The target is a DUF3883 domain-containing protein from an unclassified Mesorhizobium.

Target sequence: MDRDQKVGARGEEIVYRAELERVRLLGHGEPEKHVIWVSRTHPGADHDIRSIDKEGKPLWLEVKSTMGVDGRFEWPQREFEKALRERDQYILWRVYEAHTTHPIAKPFANPAGLLERCMLRVD

Starting minibinder sequence: MSRIERILARAEATGLLTVRVRRDDDGDATYTITFPDLSDGDDEDPFERFARRYERRLERARR

Structure prediction before any mutation:
């Protein structure tokens, strides 16, 4: 596994564990039944982690990791298409310094919608 | 041009990001999205900065 794959897997683990705790605190019970690390078993999936929001609706989490703080990431077409379909229920997680003891993880809901709003007819 | 490509081209035209496209043998695309350099010590996530700056641009245009 090359370095990019190891950083990516580490970032996914960080988000997965954080999601388990978030769902546990929501009080849904049995967080492992609601938070599924899909990409670990299905690497061709259009999202990395499935979770739920506070109302129990599905969330589709995509994790983009980096060793530093640069803003560059790759977005495969399949994942972008999922983001367009799921809108506010699709969460882009940016994980910085994933290989360290103090990684930084930040969520962004509806990232495709953000980019799509740049298509607005602005005067 | 696909819907995704139109979205990304318009986003790139803002000057707030750049996009590169790579295609595999099956024709499936992977988009590399790069935000401006953040090495000046700014802690703000570049995607969050893009969102905030774009919203401010839209607000100013409404005046």
């Amino acid at each position: 596994m090359d370095r990019d794959q190891k950083v990516g897997a580490r970032g996914e683990e960080i988000v997965y564990r954080a999601e388990l705790e978030r769902v546990r605190l929501l009080g849904h019970g049995e967080p492992e039944k609601h938070v599924i690390w899909v990409s670990r078993t299905h690497p061709g999936a259009d999202h990395d982690i499935r979770s739920i929001d506070k109302e129990g609706k599905p969330l589709w989490l995509e994790v983009k990791s980096t060793m530093g703080v640069d803003g560059r990431f790759e977005w495969p077409q399949r994942e972008f298409e999922k983001a367009l379909r799921e809108r506010d229920q699709y969460i882009l997680w940016r994980v910085y310094e994933a290989h360290t003891t103090h990684p930084i993880a930040k969520p962004f809901a509806n990232p495709a919608g953000l980019l799509e709003r740049c298509m607005l007819r602005v005067d | 041009m696909s819907r995704i490509e139109r979205i990304l081209a318009r986003a790139e035209a803002t000057g707030l990001l750049t996009v590169r496209v790579r295609r595999d043998d099956d024709g499936d695309a992977t988009y590399t999205i790069t935000f401006p350099d953040l090495s000046d010590g700014d802690d703000e996530d570049p995607f969050e900065r893009f969102a905030r700056r774009y919203e401010r641009r839209l607000e100013r245009a409404r005046r």

All structures and binding outcomes here are computed predictions, with no experiment behind them.

The first candidate, A51G, alters the binder's second helix, where Ala51 rests against target Leu114. How should it rank against the starting design in predicted binding?

Result: About level, so the starting sequence remains the working design. Glycine only grazes Leu114, which suggests that the alanine's methyl group contributes little.

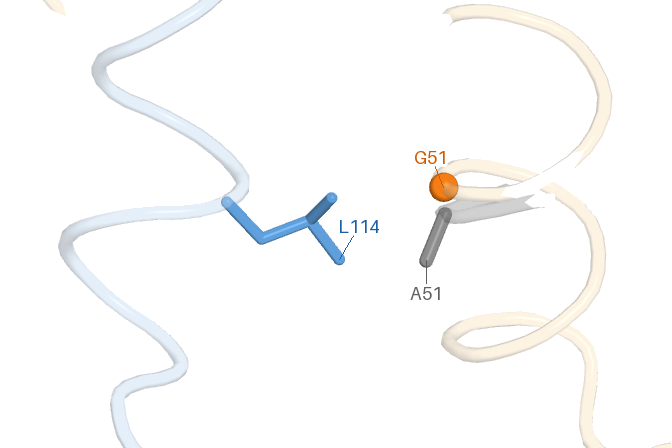
A51G beside target Leu114, with the old side chain in gray, the new one in orange and target residues in blue. Only one of the repeated predictions is pictured each time, with dashes for its possible hydrogen bonds; the text goes by what most predictions agree on, which may be fewer bonds.

Binder Phe35 sits in a loop and lies against target Gly71 and Phe73. With F35M, is predicted binding increased, decreased or unchanged?

Result: Increased, and F35M enters the working design. Met35 trades the ring's packing for a backbone hydrogen bond with Gly71. Binder Asp37 now reaches target Val69 and Gly71, while the losses include binder Asp45's salt bridge to target Arg94. The more flexible side chain may let the loop settle better along the target.

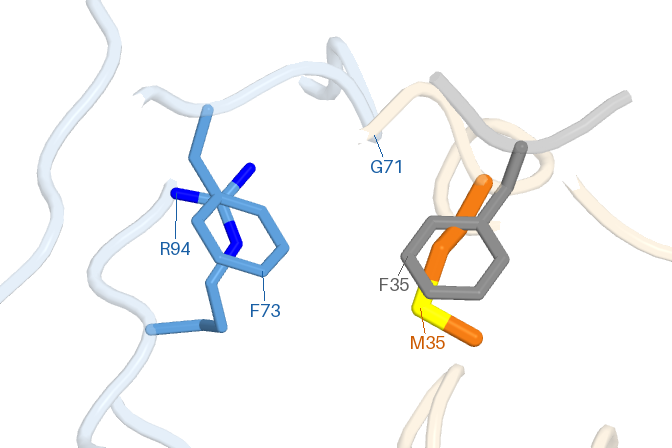
F35M with target Gly71, Phe73 and Arg94.

Asp28, in the binder's second strand, makes only glancing contact with target Gln77. What happens to predicted affinity with D28L?

Result: Predicted affinity holds steady, and Asp28 stays. Leucine meets Gln77 just as lightly, so the position probably lies too far out for its charge to matter much.

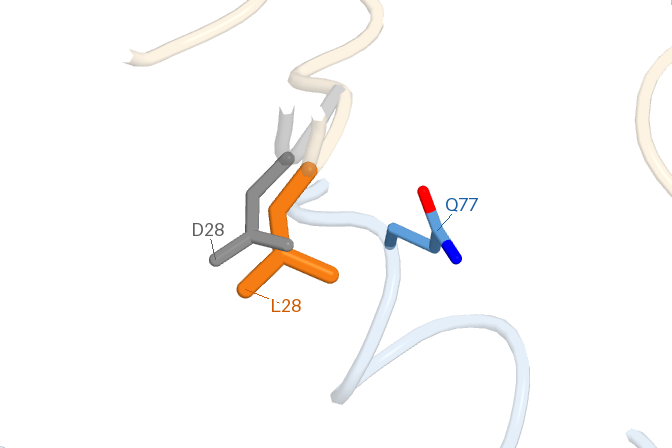
D28L beside target Gln77.

R10A shortens Arg10, which leans on target Met119 from the binder's first helix. Where should this candidate rank against the working design?

Result: Above it in predicted binding, so R10A is carried forward. Ala10 touches target Cys118 as well as Met119, and binder Ala11 gains contact with target Leu115. A small, helix-friendly side chain may let the helix sit closer to this nonpolar patch than a long, charged one does.

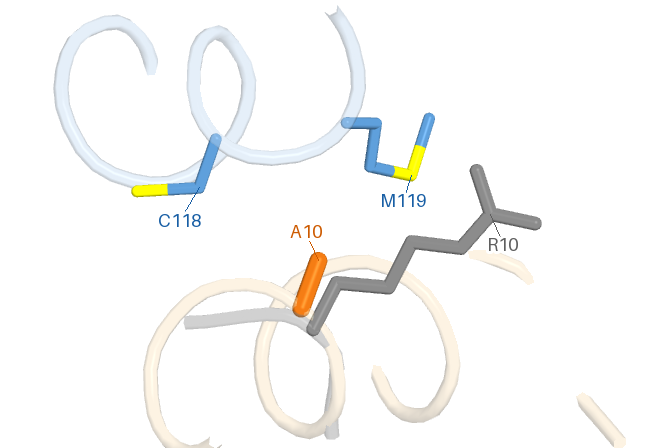
R10A with target Cys118 and Met119.

Ile33, in the binder's second strand, pairs its backbone with target Phe73 and also packs against that residue. Does I33L increase predicted binding, decrease it or leave it unchanged?

Result: Predicted binding decreases, and Ile33 is retained. Leucine keeps both interactions and also reaches target Trp75, so the contacts do not explain the drop. Isoleucine branches next to the backbone, a shape that generally suits strands and may fit better here.

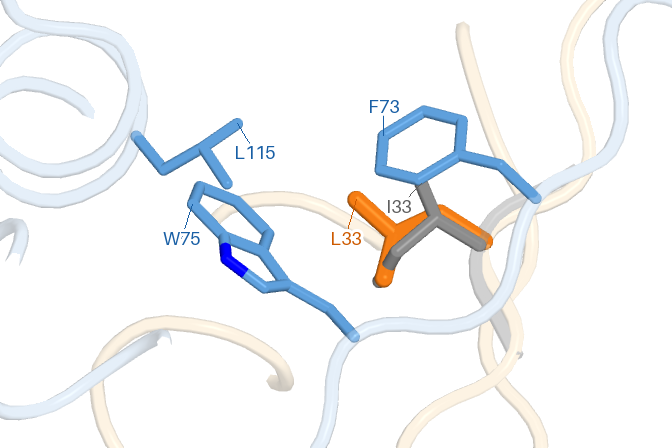
I33L among target Phe73, Trp75 and Leu115.

Arg22, in the binder's first strand, forms a salt bridge with target Glu74. How does predicted affinity respond to R22K?

Result: It stays about the same, and the working design keeps Arg22. Lysine forms the same bridge, suggesting that either positive side chain can partner this glutamate.

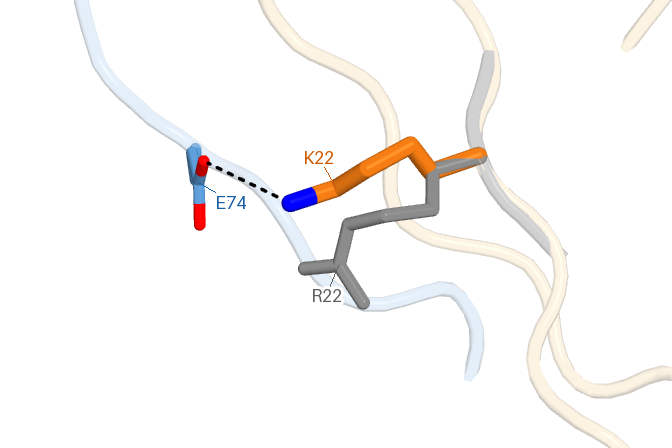
R22K opposite target Glu74.

Leu58, in the binder's second helix, has no consistent contact with the target. How should the L58V candidate compare with the working design in predicted binding?

Result: Level with it, so Leu58 remains. The shorter valine just brushes target Arg121, apparently too lightly to matter.

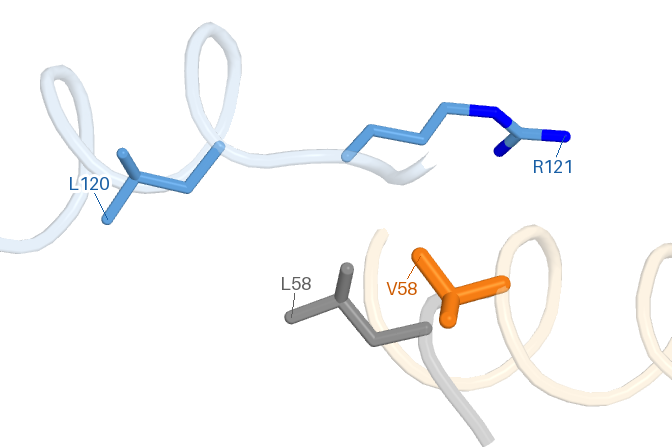
L58V near target Leu120 and Arg121.

D28L is now tried with R10A in place, binder Asp28 still only skimming target Gln77. Is the expected binding stronger, weaker or unchanged?

Result: Unchanged, and the substitution is left out. This time leucine lies against target Arg78, but contact with that flexible, charged side chain seems to offer no net benefit.

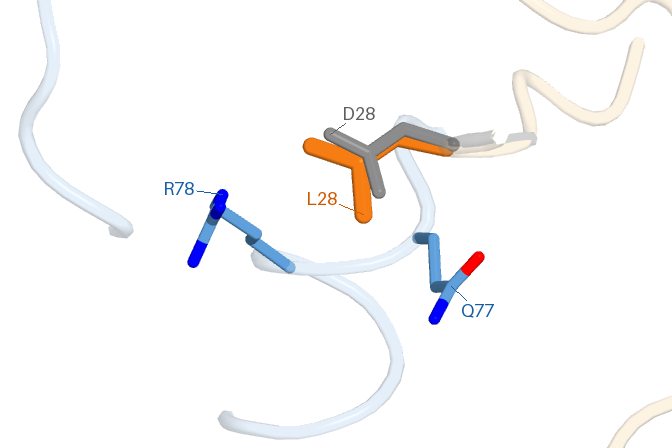
D28L with target Gln77 and Arg78.

In the working design, Ala51 of the binder's second helix touches target Phe108 and Leu114. What does A51W do to predicted affinity?

Result: Predicted affinity falls sharply, and Ala51 stays. Tryptophan presses against target Pro111 and Leu114. Farther away, binder Met35 loses its backbone bond to target Gly71, and binder Ala11 and Asp37 part from target Leu115 and Val69, respectively. Since glycine is tolerated here, the likely problem is bulk, with the large ring pushing the binder out of position.

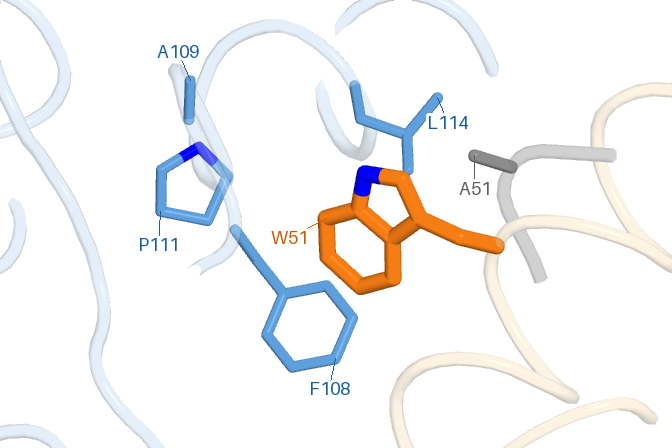
A51W among target Phe108, Ala109, Pro111 and Leu114.

Ala61, near the end of the binder's second helix, rests on target Val122. Where does A61G place relative to the working design in predicted binding?

Result: About level, so Ala61 is kept. Glycine gives up that packing and makes only faint contact with target Asp123. This end of the helix probably bears little of the load.

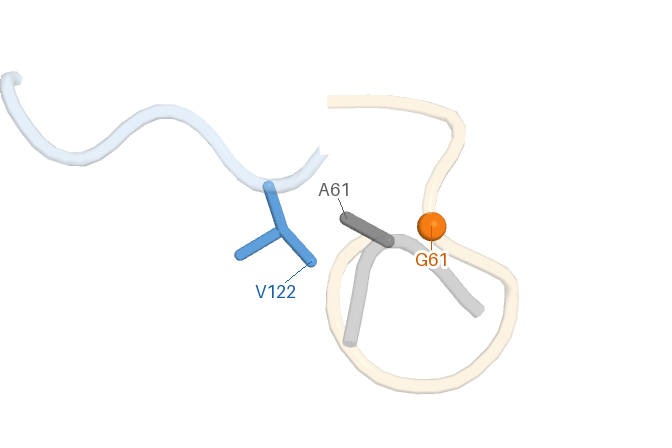
A61G beside target Val122.

Thr34, in the binder's second strand, lightly touches target Gly71 and Arg72. Does T34D raise predicted binding, lower it or leave it as it is?

Result: Predicted binding is unchanged, and Thr34 remains. Despite its complementary charge, aspartate only grazes Arg72 and forms no salt bridge. Binder Met35 loses its backbone bond to Gly71, which suggests that this bond alone does not account for the benefit of F35M.

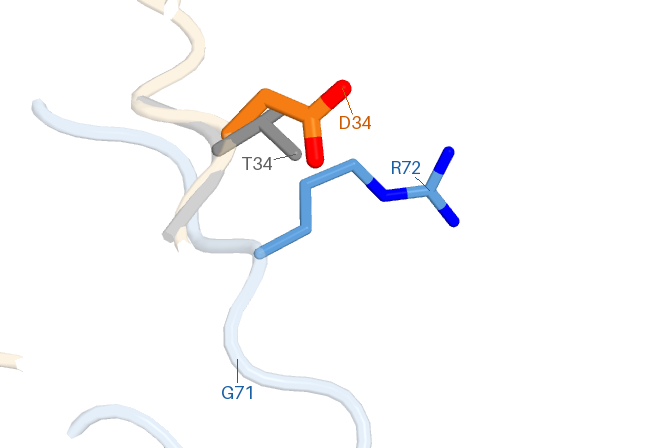
T34D with target Gly71 and Arg72.

Binder Asp37, a loop residue, packs against target Val69 and hydrogen-bonds to the backbone of target Gly71, but sits near the like charge of target Asp70. How does predicted affinity respond to D37P?

Result: It holds steady, and Asp37 stays. Proline keeps the Val69 contact while shedding both the hydrogen bond and the charge repulsion, effects that may roughly cancel.

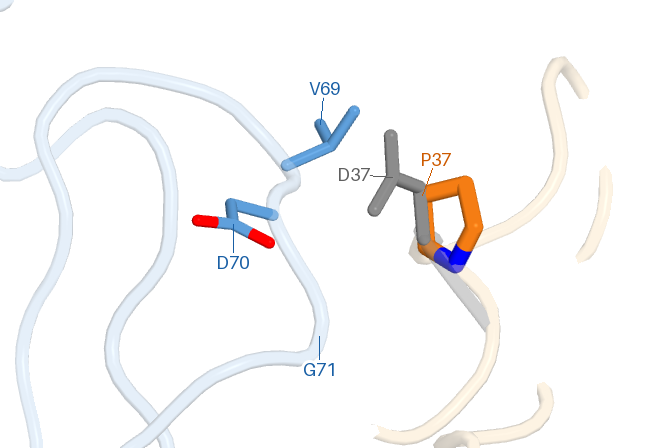
D37P alongside target Val69, Asp70 and Gly71.

D37Y puts an aromatic ring at the same binder position, in place of the aspartate that contacts target Val69 and Gly71. How should this candidate rank against the working design?

Result: Below it in predicted binding, so the substitution is dropped. Tyrosine finds no lasting contact, and binder Met35 and Leu38 lose their backbone bonds to target Gly71 and Val69, respectively. Aspartate and proline are both compact, and the larger ring may keep the loop from lying against the target.

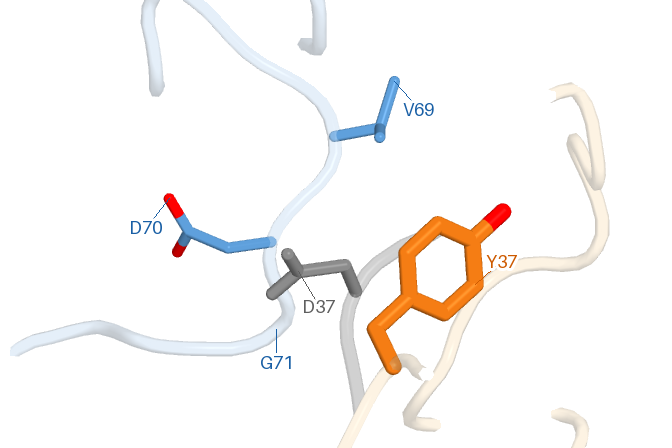
D37Y alongside target Val69, Asp70 and Gly71.

L58I changes the branching of binder Leu58, the second-helix residue without a steady partner on the target. Is predicted binding increased, decreased or unchanged?

Result: Unchanged, and Leu58 stays. Isoleucine finds no steady partner either. Together with the valine candidate, this suggests that the exact shape of the nonpolar side chain matters little here.

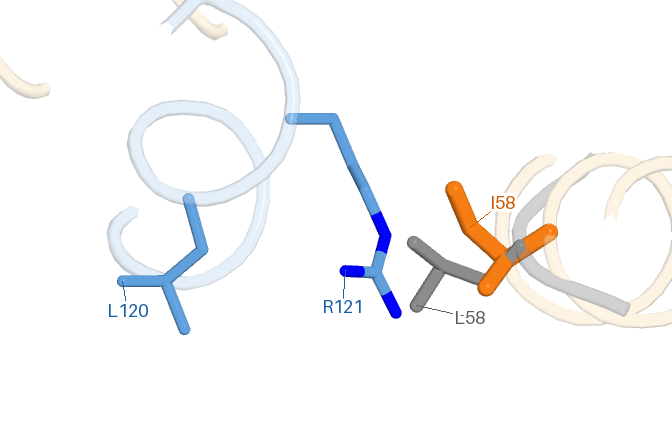
L58I near target Leu120 and Arg121.

T34E brings a longer, acidic side chain to the binder's second strand, where Thr34 brushes target Gly71 and Arg72. What happens to predicted affinity?

Result: It remains about the same, so Thr34 is kept. Glutamate lies along Arg72 without forming a salt bridge. Binder Met35 swaps its backbone bond with Gly71 for packing, and binder Phe47 loses touch with target Leu92, so small gains and losses may balance.

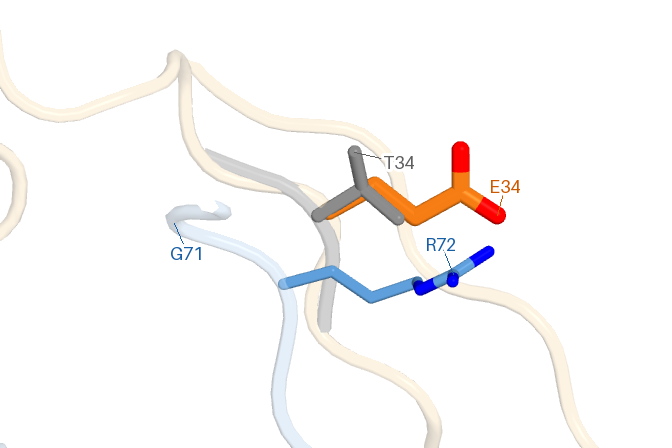
T34E with target Gly71 and Arg72.

Phe50, in the binder's second helix, nestles against target Leu114, Leu115 and Cys118. Where should F50Q rank against the working design in predicted binding?

Result: Below it, and Phe50 is retained. Glutamine makes no stable contact with the target. In the binder's first helix, Ile7 also loses target Leu84 and Leu115, and Ala10 loses target Cys118. A polar amide is probably a poor replacement for the ring on this nonpolar patch, which both binder helices share.

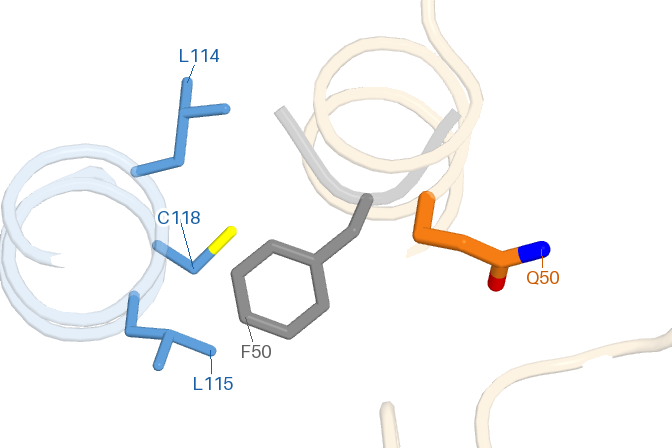
F50Q facing target Leu114, Leu115 and Cys118.

Asp45, in the loop before the binder's second helix, hydrogen-bonds to target Tyr96 and packs against it and target Lys106. How does D45T affect predicted affinity?

Result: Predicted affinity rises, and D45T joins the working design. Threonine keeps only the Lys106 contact, and binder Asp43 loses its backbone hydrogen bond to that lysine. The contacts do not explain the gain, though a neutral side chain may be less costly to shield from water than a charged one.

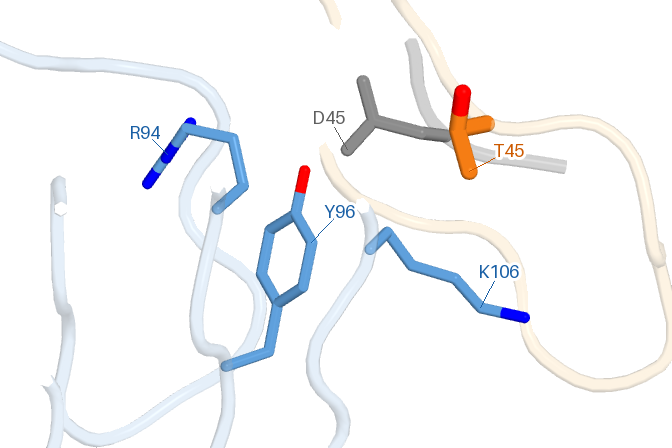
D45T with target Arg94, Tyr96 and Lys106.

The best design overall combines F35M, R10A and D45T. It ranks far above the starting design in predicted binding, and its interface is modelled with confidence.

Final sequence: MSRIERILAAAEATGLLTVRVRRDDDGDATYTITMPDLSDGDDETPFERFARRYERRLERARR

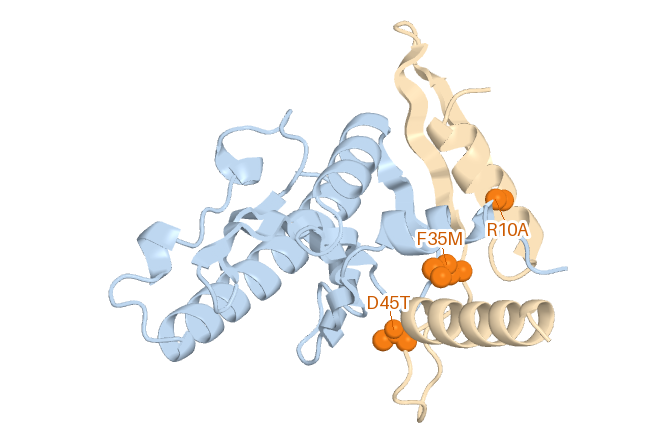
The whole final complex, with the target in pale blue, the binder in pale orange and the side chains changed by R10A, F35M and D45T as orange spheres.

What, then, does this target want from a binder? The predictions favor strand pairing combined with nonpolar packing. Binder Ala29, Tyr31 and Ile33 form backbone hydrogen bonds with target Gln77, Trp75 and Phe73, with isoleucine preferred to leucine at position 33. Binder Met35 and Leu38 extend the pairing to target Gly71 and Val69. In this binder loop, methionine is favored over phenylalanine at 35, a compact aspartate or proline over tyrosine at 37, and threonine over aspartate at 45.

The binder's helices supply most of the nonpolar packing, with Ile4, Ile7 and Leu8 around target Phe80, and Phe47 and Phe50 across target Phe108, Leu114, Leu115 and Cys118. Of these binder residues only Phe50 is probed by a substitution, and its ring is preferred to polar glutamine. Nearby, the predictions favor small side chains on the binder: alanine over arginine at 10, and alanine or glycine at 51, where tryptophan is the clearest thing to avoid. Either arginine or lysine at binder position 22 can pair with target Glu74, while the substitutions tried at binder positions 28, 34, 58 and 61 make little predicted difference.